A binder for this site on TFB5 had to cover greasy side chains on a β-sheet while satisfying the backbone hydrogen-bonding groups and charged residues beside them. The target was subunit TFB5 of the general transcription and DNA repair factor IIH from Bangiophyceae, and the binder was a nanobody. All structures were computed, and the changes in binding reflect a model's assessment of each variant's interface rather than measurements.

Target sequence: MVNLLRGVLITCDIPMKQFILKLDEDQAPNRFVIANLDETSLFIQSWALKLVQEKLEELYEENYFQPEY

Starting nanobody: QVQLVESGGGLVQAGDSLRLACAASGIISGLEGLGWFRQAPGKEREYIARIKRKGAPFYYADSVKGRYTISRDNAKNTAYLQMNSLKPEDTANYYCAAFVYPGGVPYDDFTMYWGQGTQVTVSS

The two are predicted to dock like this:
Amino acid sequence: MVNLLRGVLITCDIPMKQFILKLDEDQAPNRFVIANLDETSLFIQSWALKLVQEKLEELYEENYFQPEY
Amino acid sequence: QVQLVESGGGLVQAGDSLRLACAASGIISGLEGLGWFRQAPGKEREYIARIKRKGAPFYYADSVKGRYTISRDNAKNTAYLQMNSLKPEDTANYYCAAFVYPGGVPYDDFTMYWGQGTQVTVSS
């Protein structure tokens, strides 16, 4: 018997991780987070990498008009 | 390919301690770390502790902080989970996990392997 999962390790800061976790909740019942590994790491299904990247790009575009950080 | 065998589970009373062991074998090139997760019937997997290949413990879930200690013996390729002050809510099947980049390239081939599990039952 082979017990394995293959996917993508994402490392990010705490706010970004929370964004991804909320995105995962919004995808129910088709959630993509395999494991919440620690404060700054997630293990996600490979198919979701493009979705996460697209949503992060949308977030950056929304923040384009934010005050200087 | 990594094979993991858990042992040390059993039936204990609330307040007791147990020590789980995980024997790892097979190809371990690209090993980033070892860890433990648990799953009770009807509940999601809970990732509870992790230790880096060459490092100290780097993660404990809030539910077990201060009660569980992860360690490893690199000479024996064995990870240990010391569980103290056990509670009935700790009842679960406990699985050892290995986190690996099998191709040696970090990024797009991260793999988690796990064993068959060992049952821990804590009675009140």

Numbering ran sequentially along each chain, with no antibody scheme. In the starting design, the first parent, nanobody residues Phe110, Met112 and Trp114 paired backbone to backbone with the target's Gly7, Leu5 and Asn3. The nanobody's Arg50, Tyr59, Phe99 and Phe110 gathered around target Leu37, and its Asp109 formed a salt bridge with target Arg6.

Y107N and T111S, both in CDR3, left predicted binding about the same. Position 107 only grazed target Leu9 with either side chain. Serine, lacking threonine's methyl group, loosened the packing on target Leu4, while the nanobody's Arg50 gained a salt bridge to Asp38. The parent was kept.

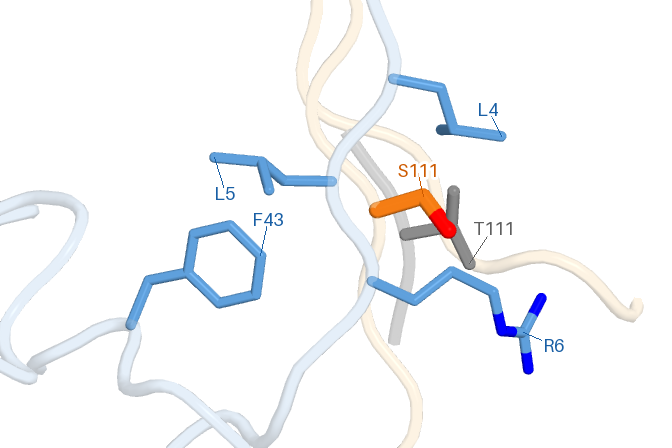
T111S near target Leu4, Leu5, Arg6 and Phe43, with the old side chain gray, the new one orange and target residues blue. Throughout, dashed lines are the polar contacts of just the one model drawn; a bond that most other predictions lack is treated as absent in the text.

The CDR2 pair F58L and Y59T ranked lower and was dropped. In the parent, Phe58 had brushed target Asp38 and Tyr59 had rested on Leu37. Threonine may have been too short to replace that ring, but the variant could not be placed reliably on the target.

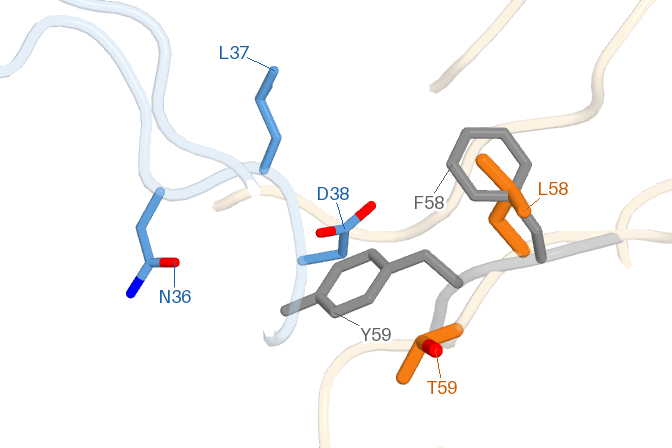
Y59T and F58L laid onto the parent's pose, near target Asn36, Leu37 and Asp38.

Y101D with F110S was predicted to weaken binding and was discarded. Tyr101 had lain at the margin of target Leu9, while Phe110 had covered Leu9, Leu37 and Phe43. Polar groups may suit this greasy patch poorly, although the uncertain pose left that untested.

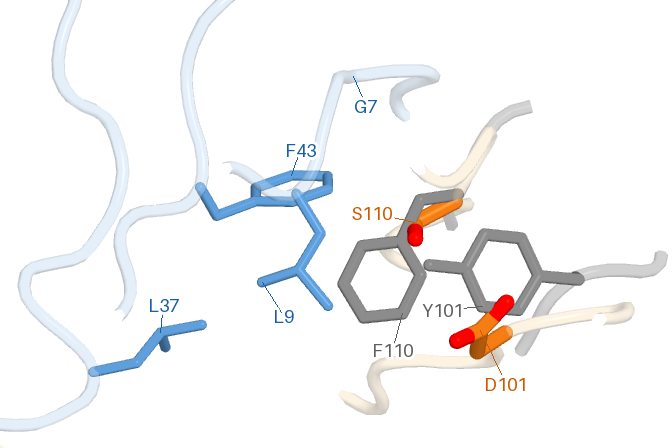
F110S and Y101D near target Gly7, Leu9, Leu37 and Phe43.

With Y107E and F110A, the ranking hardly moved, and the parent stayed. Glu107 made no lasting contact. Ala110 gave up the ring's packing but kept the backbone hydrogen bond to target Gly7. Meanwhile, the nanobody's Phe99 reached Phe43 and its Arg50 paired with Asp38, perhaps compensating. An aromatic ring at 110 appeared dispensable in this setting.

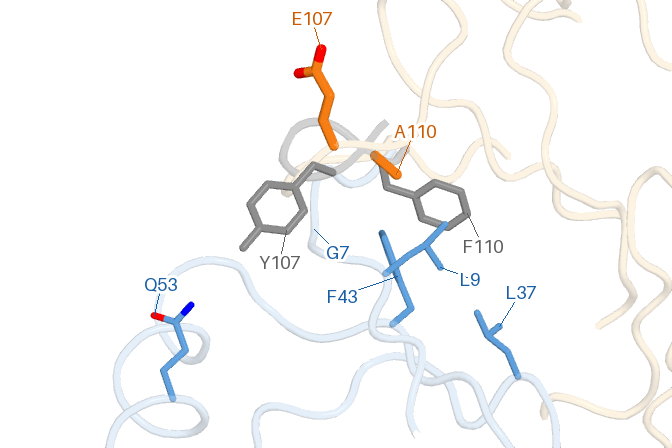
F110A and Y107E with target Gly7, Leu9, Leu37, Phe43 and Gln53.

F99W, P102I and F110M together were predicted to impair binding and were set aside. They altered two CDR3 rings that had lain against target Leu37, plus a proline with no steady contact. No dependable pose emerged to distinguish their effects.

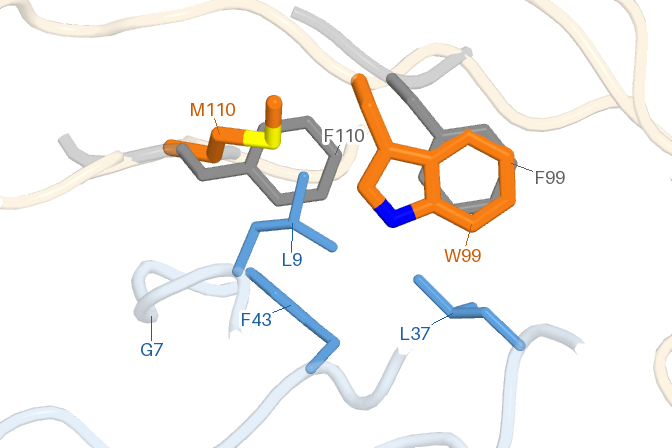
F110M and F99W near target Gly7, Leu9, Leu37 and Phe43.

A variant carrying R50K, Y101F and F110L ranked worse and was not retained. Arg50 had hydrogen-bonded to the backbone of target Leu37, and lysine offers the same charge with different geometry. The other mutations trimmed side chains near target Leu9. The new contacts could not be established.

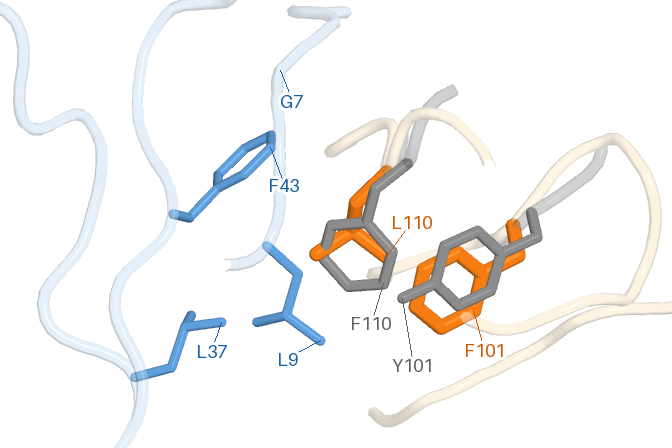
F110L and Y101F near target Gly7, Leu9, Leu37 and Phe43.

Combining F58Y, Y59T and Y101S was predicted to diminish binding, so the parent stood. Position 58 stayed aromatic this time, but the Tyr59 ring on target Leu37 was again removed, along with the ring near Leu9. The docking was too uncertain to single out either loss.

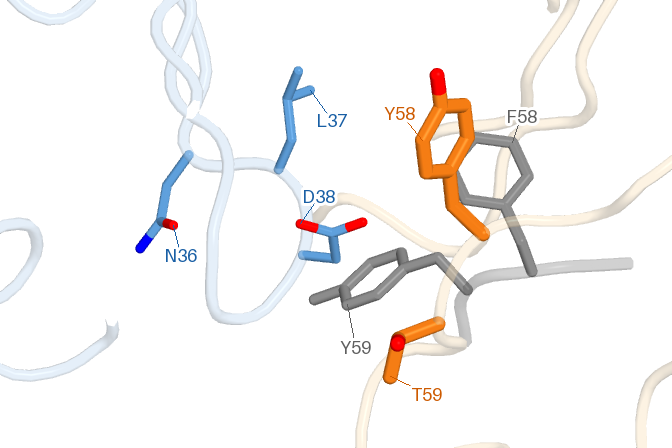
Y59T and F58Y near target Asn36, Leu37 and Asp38.

Y59F plus Y101P also ranked lower and was discarded. Phenylalanine preserved the ring that had met target Leu37, removing only its hydroxyl, while proline could have constrained the CDR3 backbone. Without a trustworthy pose, neither explanation could be checked.

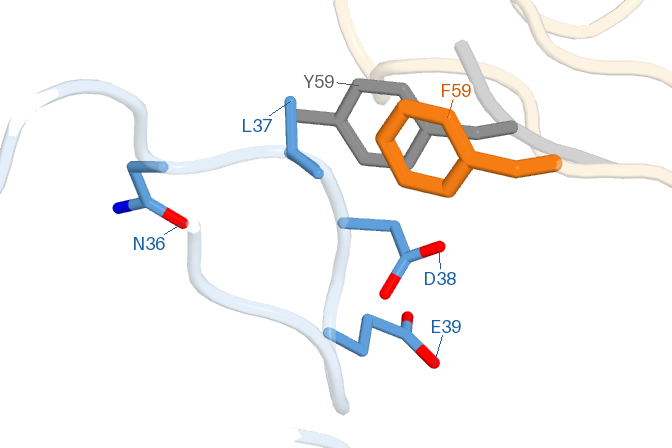
Y59F near target Asn36, Leu37, Asp38 and Glu39.

Y101M and F110H were predicted to weaken binding and were not kept. Histidine put a more polar ring where phenylalanine had covered the target's hydrophobic patch, and methionine replaced a tyrosine at its rim. The modelled complex was too doubtful to explain the decline.

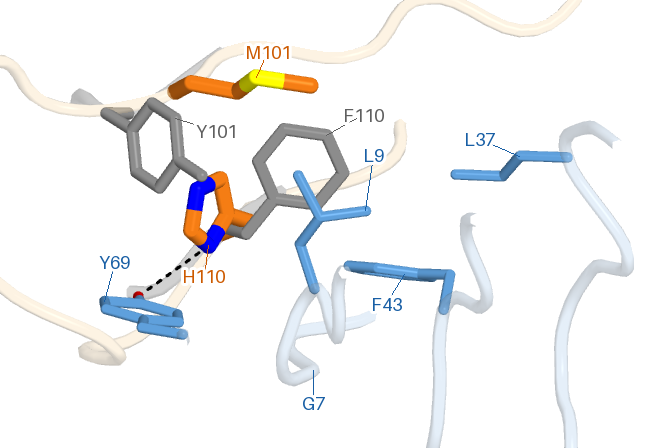
F110H and Y101M with target Gly7, Leu9, Leu37, Phe43 and Tyr69.

The combination Y59L, F110L and Y113R ranked below the parent and was dropped. It removed aromatic rings from target Leu37, the Leu9–Phe43 patch and Leu4 at once. That may have cost too much packing, though no clear binding arrangement was found.

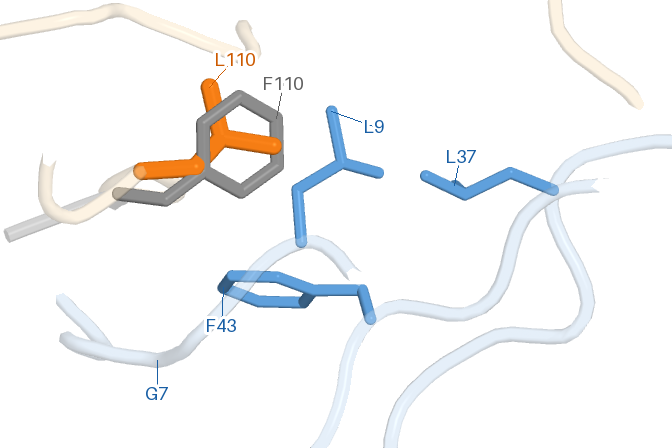
F110L near target Gly7, Leu9, Leu37 and Phe43.

R50I, F58I and Y113K had little net effect on predicted binding, leaving the parent in place. Ile50 could not make arginine's hydrogen bond to target Leu37 and met Phe43 instead. Ile58 had no steady partner, while Lys113 still lay against Leu4, presumably through its carbon chain. Packing was redistributed: nanobody Phe99 switched from Leu37 to Phe43, and nanobody Phe37 reached Ile34, but Phe110 left Leu9 and Met112 left Phe43.

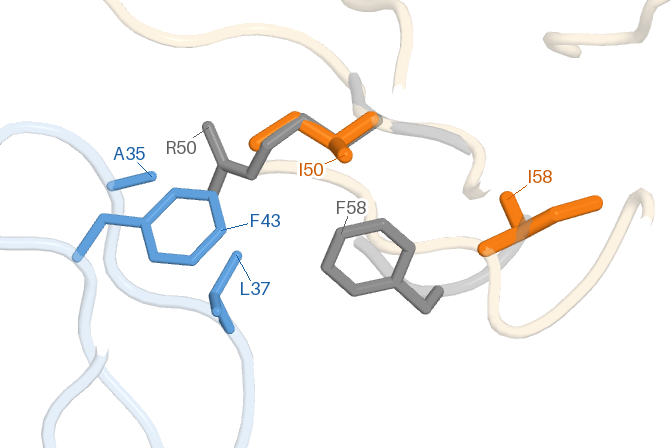
R50I and F58I, with the parent laid onto the new pose, near target Ala35, Leu37 and Phe43.

L34M, D109E and M112L were predicted to impair binding and were abandoned. The nanobody's Leu34 had made no regular target contact. The other mutations lengthened the acid paired with target Arg6 and put a branched side chain where methionine had met Phe43. An unresolved pose left the cause open.

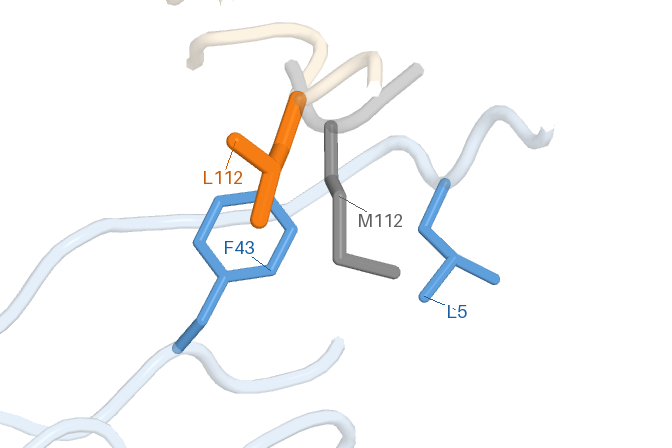
M112L near target Leu5 and Phe43.

R50N with F110M ranked far higher and became the parent. The shorter, neutral Asn50 preserved both the packing on target Leu37 and the hydrogen bond to its backbone. Met110 kept the Gly7 backbone bond and covered Leu9 and Phe43, but no longer Leu37. Elsewhere, nanobody Tyr47 reached Asn36, and Lys52 gained a salt bridge to Asp38 and a hydrogen bond to Ser41.

Removing arginine's bulk and charge may have let Lys52 approach. Neither mutation was tried alone, however, and F110M had earlier belonged to a lower-ranking combination.

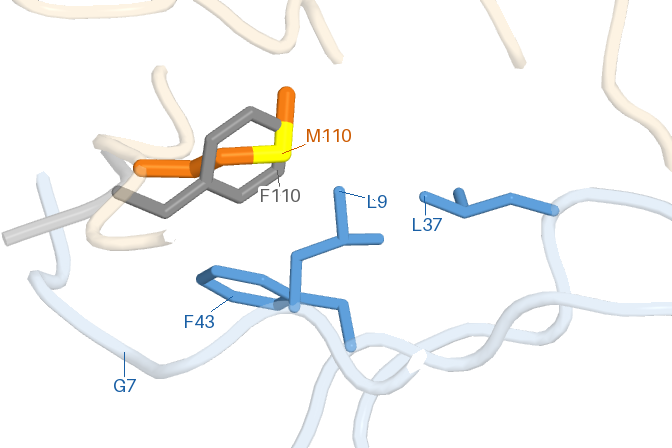
F110M near target Gly7, Leu9, Leu37 and Phe43.

On this parent, F99W and D109E were predicted to diminish binding and were rejected. Phe99 had by now settled against target Ala35, Leu37 and Phe43, whereas tryptophan held no steady contact, perhaps because it was too large. Position 109 only skimmed the target near Gly7 with either acid. Nanobody Tyr47 gained contact with Ile34, but Lys52 lost its bond to Ser41.

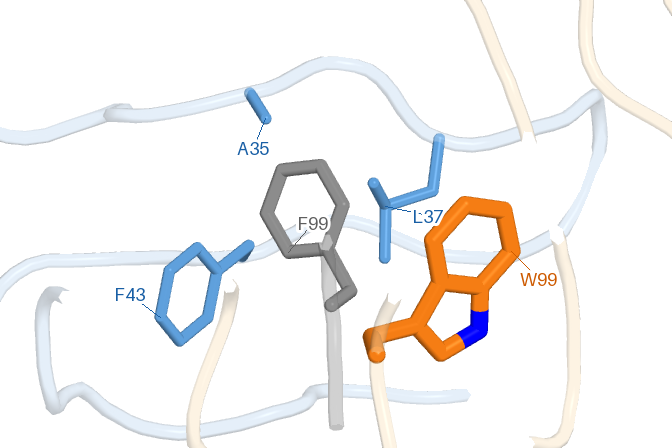
F99W near target Ala35, Leu37 and Phe43.

F99L and Y113W ranked worse, and the parent was retained. Leu99 still touched target Leu37 and Phe43 but fell short of Ala35, and nanobody Tyr47 lost Asn36. Trp113 lay on Leu4 as tyrosine had. Taken with the tryptophan variants at 99, this suggested that phenylalanine fitted best there, although the position was never changed alone.

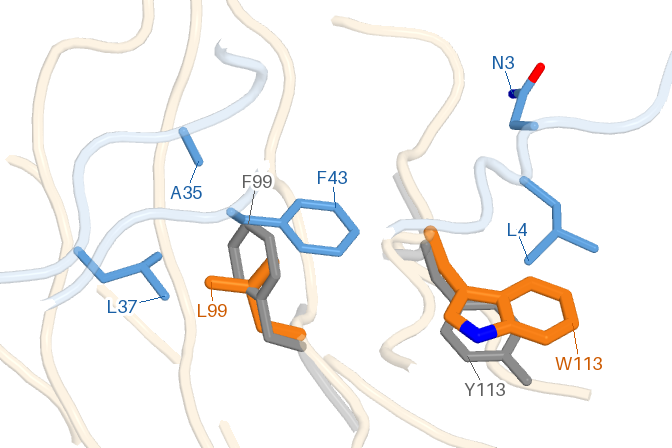
F99L and Y113W with target Asn3, Leu4, Ala35, Leu37 and Phe43.

K52R, A56G and D109E were predicted to strengthen binding and were carried forward. Arg52 kept lysine's links to target Asp38 and Ser41 and added packing on Leu37, consistent with its broad, flat guanidinium group. Position 56 made no steady contact before or after. The longer Glu109 hydrogen-bonded to target Ser46, where aspartate had only brushed Gly7 and Val8. D109E had also appeared in lower-ranking variants, so its value may depend on context, and no single mutation could be credited.

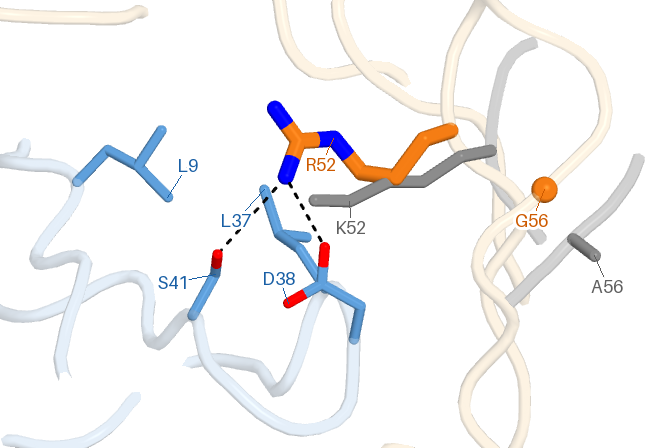
K52R and A56G with target Leu9, Leu37, Asp38 and Ser41.

This variant was the best overall, carrying R50N, K52R, A56G, D109E and F110M. It ranked far above the starting design, with moderate confidence in its predicted interface.

Final nanobody: QVQLVESGGGLVQAGDSLRLACAASGIISGLEGLGWFRQAPGKEREYIANIRRKGGPFYYADSVKGRYTISRDNAKNTAYLQMNSLKPEDTANYYCAAFVYPGGVPYDEMTMYWGQGTQVTVSS

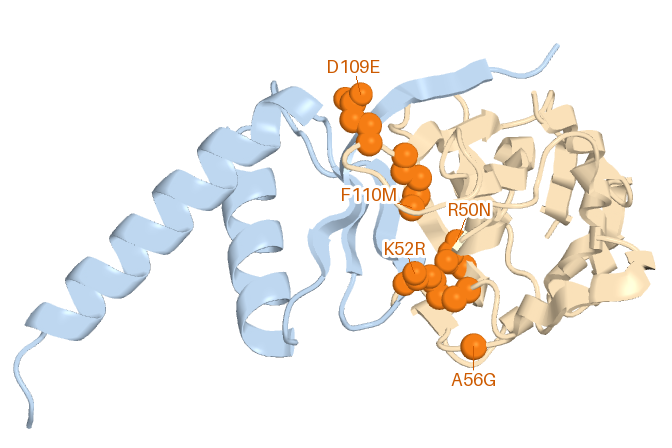
The final complex, with the target pale blue, the nanobody pale orange and side chains differing from the start as orange spheres.

For this target, the predictions favored backbone pairing of nanobody positions 110, 112 and 114 with target Gly7, Leu5 and Asn3. Around that spine, they favored flexible methionines at 110 and 112 against target Phe43, phenylalanine at 99 across Ala35, Leu37 and Phe43, and Thr111, Tyr113 and Trp114 over Leu4.

At the polar rim, the preferred design used a compact hydrogen-bonding residue at 50 for the target's Leu37 backbone, arginine at 52 for Asp38 and Ser41, tyrosines at 47 and 59 against Asn36, and glutamate at 109 for Ser46. The changes to avoid were resizing Phe99, replacing Tyr59 or Tyr101, and putting polar side chains at 110, though each was seen only alongside other mutations.